Substitutions in a minibinder against a bacterial SnoaL-like protein

The binder covers a pocket in a bacterial SnoaL-like domain-containing protein, lined by strands and helices, together with the loops around its mouth. All structures and binding outcomes here are computed, and none has been tested by experiment.

Target: MTHELSLEERVKRMEDVEAIKQLKATYARHLDDGYNPEGIASLFTEDGLWLIKGVGGEAKGRAGIKHHCRNLKEGIAWGQHNISSPLVTLSADGKRADATFYLVCLLTMASSPQKPEQEAFVLAGKYSDKLVKVGEQWLFEEITGTIDQSSPWTEGWVKAPFVKESW

Starting design: GDEEAFRQAYRLLESDPEMREDAREYFRERGVDFDRYMRLLERVVRGEELSDDERRFLEEAGRTFQRLLWDNPQYRRFFAL

Folding the sequences together gives this model.
């Protein structure tokens, strides 16, 4: 691979890396647009997986992903997903990629009968994603999230009960 | 994997009395032994080995805890990625 890349191939690989970063940014925008089910699901392959390590769960396929989004929308009144520090590794044939990101997310939780006042949380986490290029379009085969901490804004994360995991 | 889920569950339930009481009631309603769940989680966090039966129980109880988090909108922040 490294021995034989033409200038055109090098440019194409750089374009692919940038397209993947744009795809993840688009994902964050859909999350922050009321967990837009159609928008988020369209970013995955038909059988794509949306996973959360730890006590979280999984959503399988576009239908499962839309269902997951609708449930999150009920519980979360407002969110801002700040995704940063991308590391993207393309496969040798340029058809697959692994990507990692950090997340700092601000959340307002919806009120409920047991909690009539809204609560603000800060969530720190990581993504470890698998992507595939279908035609000229990159899609997520898998998004795997890890929550490093999820803390009330007023308490901070020192008292938060999470075990930090390395990559 | 599973070890990460067990450690995370233990720390959440250990540090949050309100969540712990919600989980106790949710487990009781479903016939799942919450006290056993907490004891086994603690053993996993301490690095102790569990029997196959104990691990199967822990996995089943873990799904019950995840369902509590999912069913209760105030805990959906754990799925907000």
């Amino acid at each position: 691979m490294t021995h034989e890349l033409s200038l055109e191939e090098r440019v194409k690989r750089m374009e692919d890396v940038e397209a993947i970063k744009q795809l993840k940014a688009t994902y964050a925008r859909h999350l922050d647009d009321g967990y837009n089910p159609e928008g988020i699901a369209s970013l995955f392959t038909e059988d794509g997986l949306w996973l959360i390590k730890g006590v979280g769960g999984e959503a399988k396929g576009r239908a499962g992903i839309k269902h997951h989004c609708r449930n999150l929308k009920e519980g979360i009144a407002w969110g801002q997903h700040n995704i940063s520090s991308p590391l993207v590794t393309l496969s040798a044939d340029g058809k697959r990629a692994d990507a990692t990101f950090y997340l700092v997310c601000l959340l307002t939780m919806a009120s409920s009968p047991q909690k009539p006042e809204q609560e603000a949380f800060v969530l720190a986490g990581k993504y470890s994603d698998k992507l595939v290029k279908v035609g000229e379009q990159w899609l997520f085969e898998e998004i795997t999230g890890t929550i490093d901490q999820s803390s009330p804004w007023t308490e901070g994360w020192v008292k938060a009960p999470f075990v930090k995991e390395s990559w | 994997g599973d070890e990460e889920a067990f450690r995370q569950a233990y720390r959440l339930l250990e540090s949050d009395p309100e969540m712990r009481e919600d989980a106790r009631e949710y487990f009781r309603e479903r016939g799942v032994d919450f006290d056993r769940y907490m004891r086994l989680l603690e053993r996993v966090v301490r690095g102790e080995e569990l029997s196959d039966d104990e691990r199967r129980f822990l996995e089943e109880a873990g799904r019950t805890f995840q369902r509590l988090l999912w069913d209760n909108p105030q805990y959906r922040r754990f799925f907000a990625l």

The binder's C-terminal L81 reaches target L103, L123, Y127 and I147, while its first and fourth helices flank the loop carrying target V55. Each step modifies the running best, initially this design.

In the first step, E4Q+R76A+A80K is predicted to weaken binding to the target. Binder A76 loses the arginine's hydrogen bond to target N71 and salt bridge to target E74. K80 reaches the backbone of target L72 and E74, but apparently compensates too little.

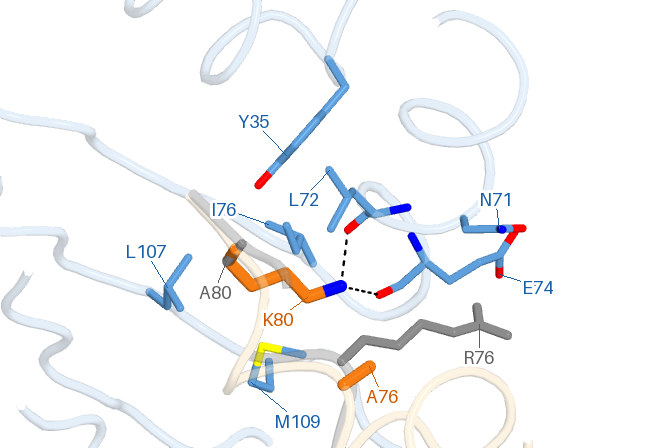
A80K and R76A near target N71, L72 and E74, with old side chains gray, new ones orange and target residues blue. Here and below, any dashes link polar atoms that lie close in one sampled model; the discussion ignores those that don't recur across predictions.

If the binder takes on F65M+P73N+F78W, its engagement with the target will likely be impaired. M65 lets go of target V55, and W78, in the fifth helix, trades target F162 for Q149. N73 gains contact with target G75 and S112, though its own effect cannot be separated.

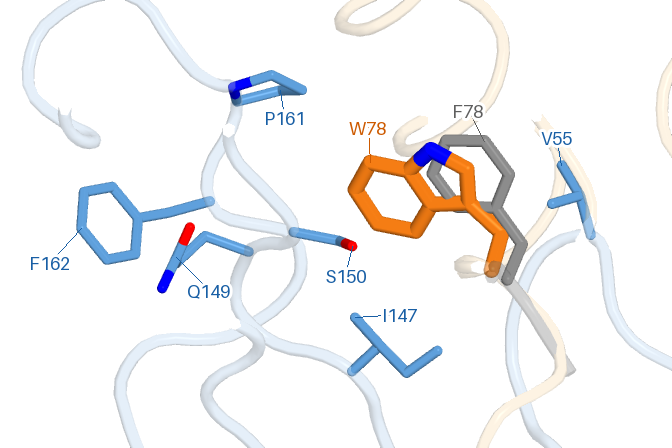
F78W beside target I147, Q149, S150 and F162.

E4D+W70A+L81E is expected to weaken binding sharply. The complex cannot be modelled reliably, so only the old contacts offer clues: W70 lay against target H68, N71 and L72, and L81 occupied the pocket. Removing a large ring while putting a charge among nonpolar residues plausibly costs both anchors.

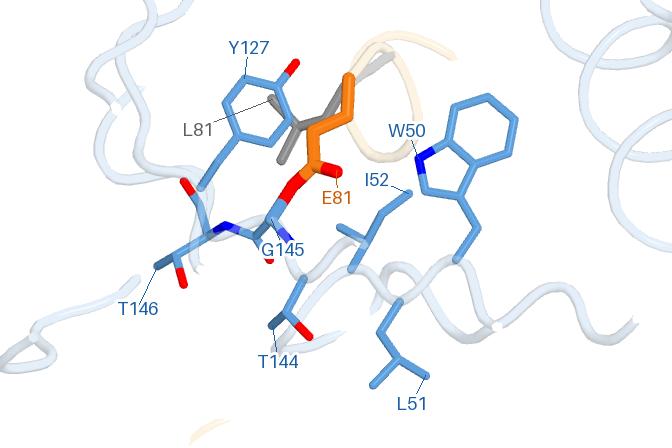
L81E with target I52, Y127 and G145.

The R11V+F65Y+L81E variant is predicted to be a much weaker binder than the running best. Its placement is again uncertain. R11 had touched target P161 and V163, and F65 target V55, but the recurring glutamate is the natural suspect, since burying a carboxylate is costly.

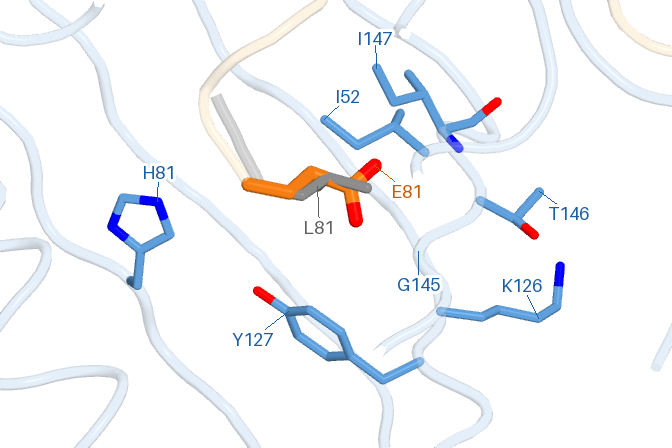
L81E with target I52, Y127 and I147.

Computed scoring of Q66F+P73M+R77Y places it below the running best. No dependable binding geometry emerges. Phenylalanine cannot reproduce Q66's side-chain hydrogen bonding to the backbone of target V55 and G56, and tyrosine may fit poorly where R77 lay along target M109 and F121.

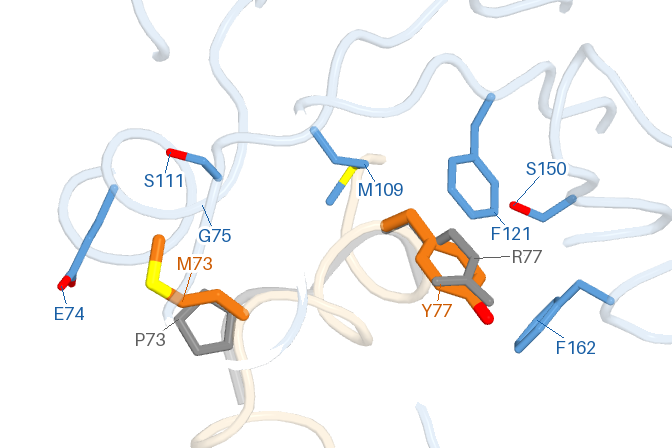
R77Y and P73M near target G75, M109 and F121.

R77K+F78L+A80L weakens predicted binding. K77 keeps target M109 and F121 but drops the hydrogen bond to S150, and L78 only grazes target I147. L80 adds nonpolar contacts yet loses the backbone hydrogen bonds to target Y35 and H81, suggesting that extra bulk displaces the tail.

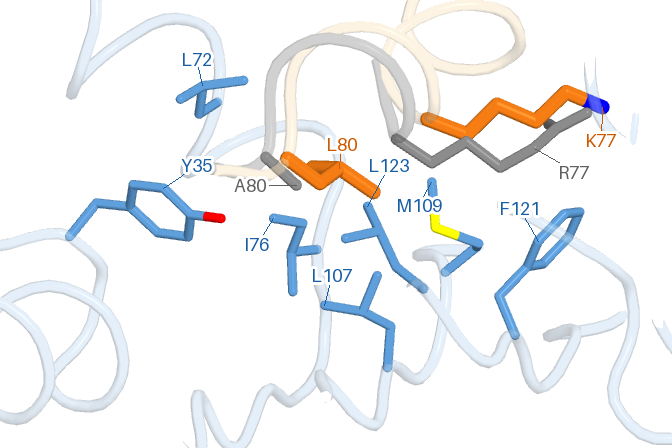
A80L and R77K near target Y35, L107, M109 and F121.

With S15N+R77S+L81Y, engagement will likely be impaired. N15 leaves target P161, and the short S77 no longer reaches target F121. Y81 hydrogen bonds to the backbone of target K126 and T146 but gives up L103, L123 and its backbone bond to Y127, perhaps because satisfying the hydroxyl shifts the residue.

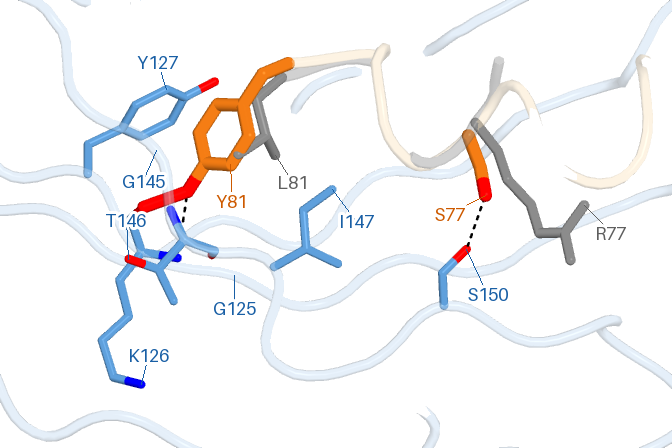
L81Y and R77S with target K126, Y127, T146 and S150.

E4Q+F65G is expected to leave binding about as it is. Q4 removes a like-charge pairing with target E165, while G65 gives up target V55. Either both matter little or their effects cancel; the running best is unchanged.

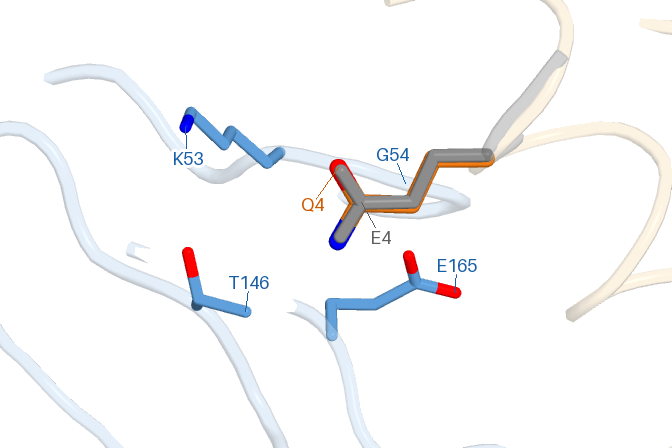
E4Q near target K53 and E165.

The A5D+L81F variant is predicted to bind much like the running best. F81 retains the leucine's backbone hydrogen bonds and pocket contacts, adding target I52 and G125. D5 bonds to the backbone of target G54, but binder Q8 and F65 lose target V55, possibly offsetting any gain. Neither substitution is kept.

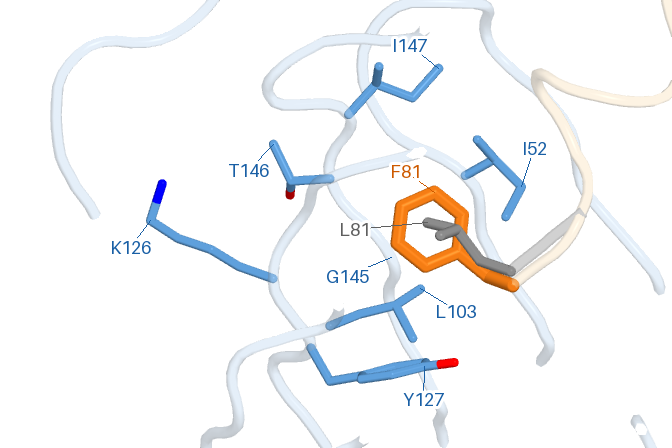
L81F among target I52, L103, Y127 and I147.

Computed scoring puts E4Q+F78Y+L81Q below the running best. Q81 finds backbone partners at target L51 and G145 but abandons L103, L123 and I147, while Y78 keeps only target S150. Polar bonds seem a poor exchange for nonpolar packing here.

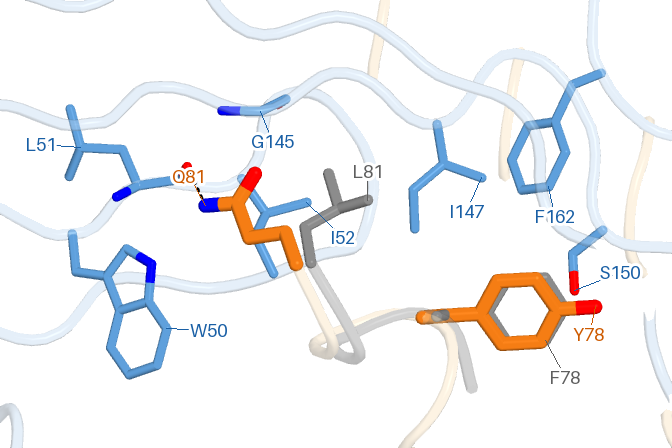
L81Q and F78Y with target L51, G145, I147 and S150.

A5S+Q8M+F78L leaves predicted binding essentially unchanged and is not carried forward. S5 hydrogen bonds to the backbone of target G54. L78 shifts to target V55, while M8 loses its bond to that residue and picks up I147, which may cover for the missing phenylalanine.

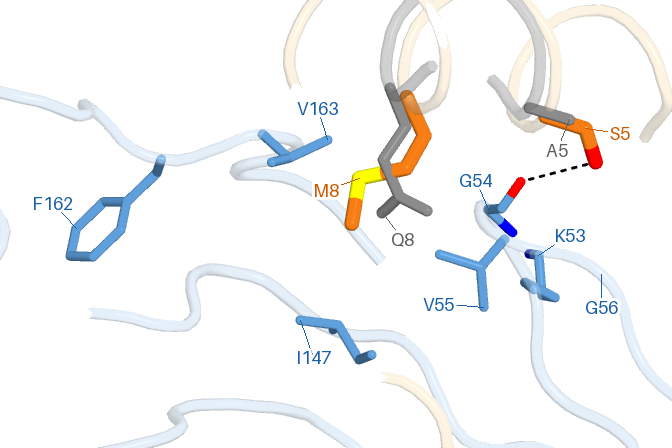
Q8M and A5S near target G54, V55, I147 and V163.

If the binder takes on A5L+L12M+R77M, engagement will likely be preserved. L5 and M12 keep their predecessors' partners. M77 still lies on target M109 and F121 and bonds to S150 through its backbone, so a positive charge appears dispensable there. The running best stays.

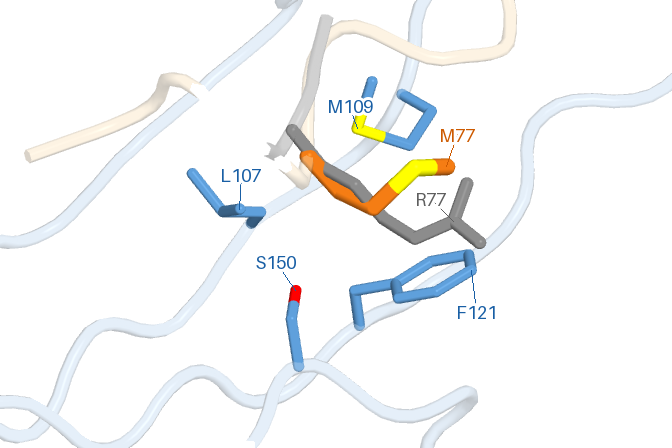
R77M against target M109, F121 and S150.

E4R+A80I+L81E is expected to weaken binding. The tail rearranges: I80 takes over much of the pocket, and E81 turns toward target Y35 and H81, consistent with the pocket rejecting charge. R4 also brings a positive charge close to target K53.

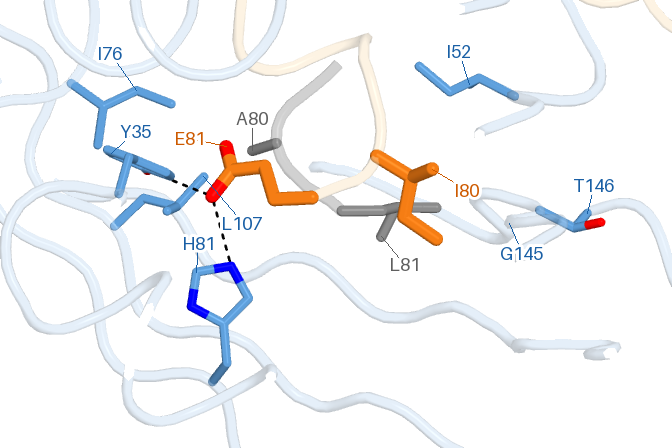
L81E and A80I with target Y35, I52, H81 and G145.

The W70T+R77V+F79Y variant is a weaker predicted binder than the running best. V77 retains nonpolar contacts but loses the bond to target S150, and Y79 adds target L72. T70 makes no lasting contact, so losing the tryptophan's broad face on the target helix is a likely cost.

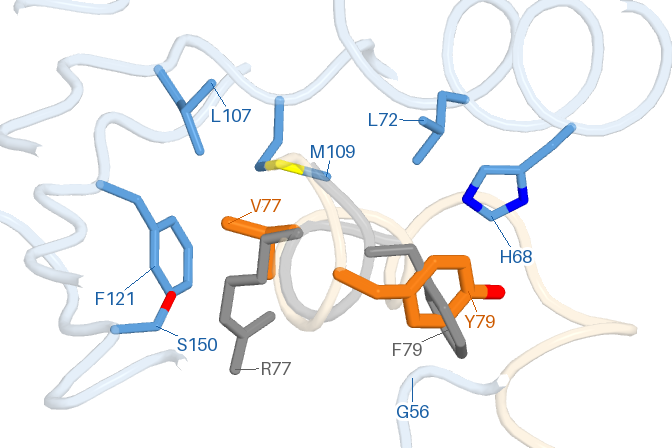
R77V and F79Y near target H68, L72, M109 and F121.

Computed scoring of Q66N+Q74E+L81S places it below the running best. S81 keeps both backbone hydrogen bonds but rests only on target Y127, suggesting those bonds cannot replace a filled pocket. The shorter N66 hardly reaches target V55 and G56, while binder E74 still touches target K115.

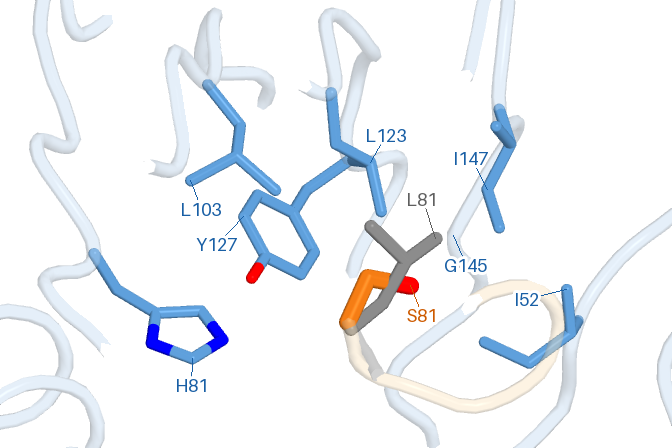
L81S with target L103, L123, Y127 and I147.

M38R+R76K+L81F strengthens predicted binding and becomes the running best. F81 again adds target I52 and G125. K76 exchanges the arginine's polar bonds for packing on target L72 and I76 alongside N71, and R38, in the third helix, stays off the interface. Fuller pocket packing may help, but L81F also appeared in a level result, so credit belongs to the combination.

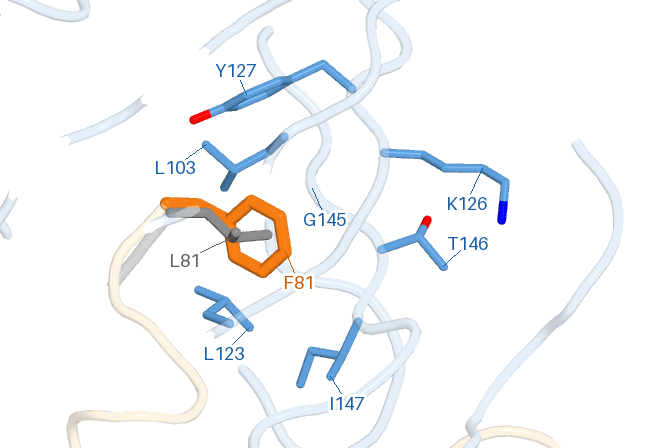
L81F among target L103, L123, Y127 and I147.

If this new running best takes on L12M+P73N, its engagement will likely be greatly enhanced, and both substitutions are kept. Position 12 moves from target P161 back onto V55 and F162. N73 hydrogen bonds to the backbone of target E74, which proline could not do. Binder K76 gains a salt bridge to that glutamate, and W70 bonds to the backbone of target G56 as Q66 releases it. Each substitution appeared earlier without a gain, so the benefit probably depends on context.

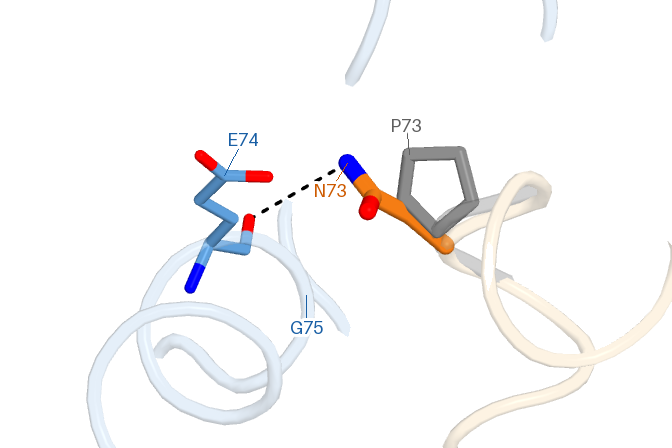
P73N beside target E74 and G75.

The best design overall carries L12M+M38R+P73N+R76K+L81F. It has a confidently modelled interface and is predicted to bind far better than the start.

Final design: GDEEAFRQAYRMLESDPEMREDAREYFRERGVDFDRYRRLLERVVRGEELSDDERRFLEEAGRTFQRLLWDNNQYKRFFAF

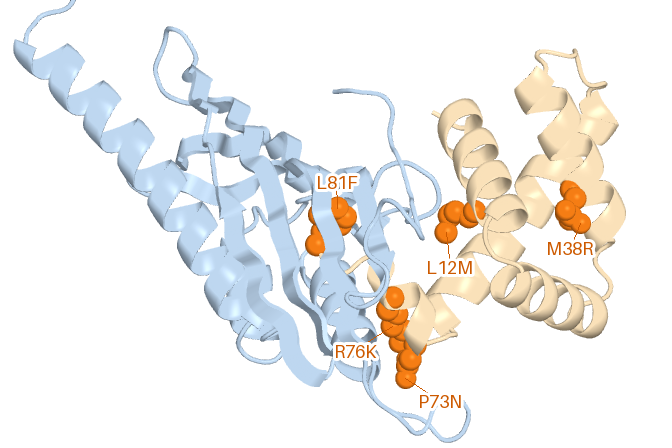
The final complex, with the target pale blue, the binder pale orange and side chains that differ from the start as orange spheres.

The predictions favor a large nonpolar side chain at binder position 81, phenylalanine or leucine, with its backbone bonded to target Y27 and Y127. Every variant with a charged or polar residue there, including tyrosine, fares worse. They also favor a small alanine at 80, tryptophan at 70 against the target helix, and glutamine at 66 to reach the V55 backbone. Position 77 suits a long, flexible chain, arginine or methionine, across target M109 and F121. Phenylalanine is the safest choice at 78 and 79, where larger or hydroxylated rings appear only in weaker predicted binders.

Around the rim, the predictions favor M12 on target V55 and F162, together with N73 and K76 engaging target E74, while positions 4, 5 and 65 look more tolerant. These preferences are inferred from combined substitutions. The main things to avoid are charge in the pocket, bulk at 80 and a small residue at 70.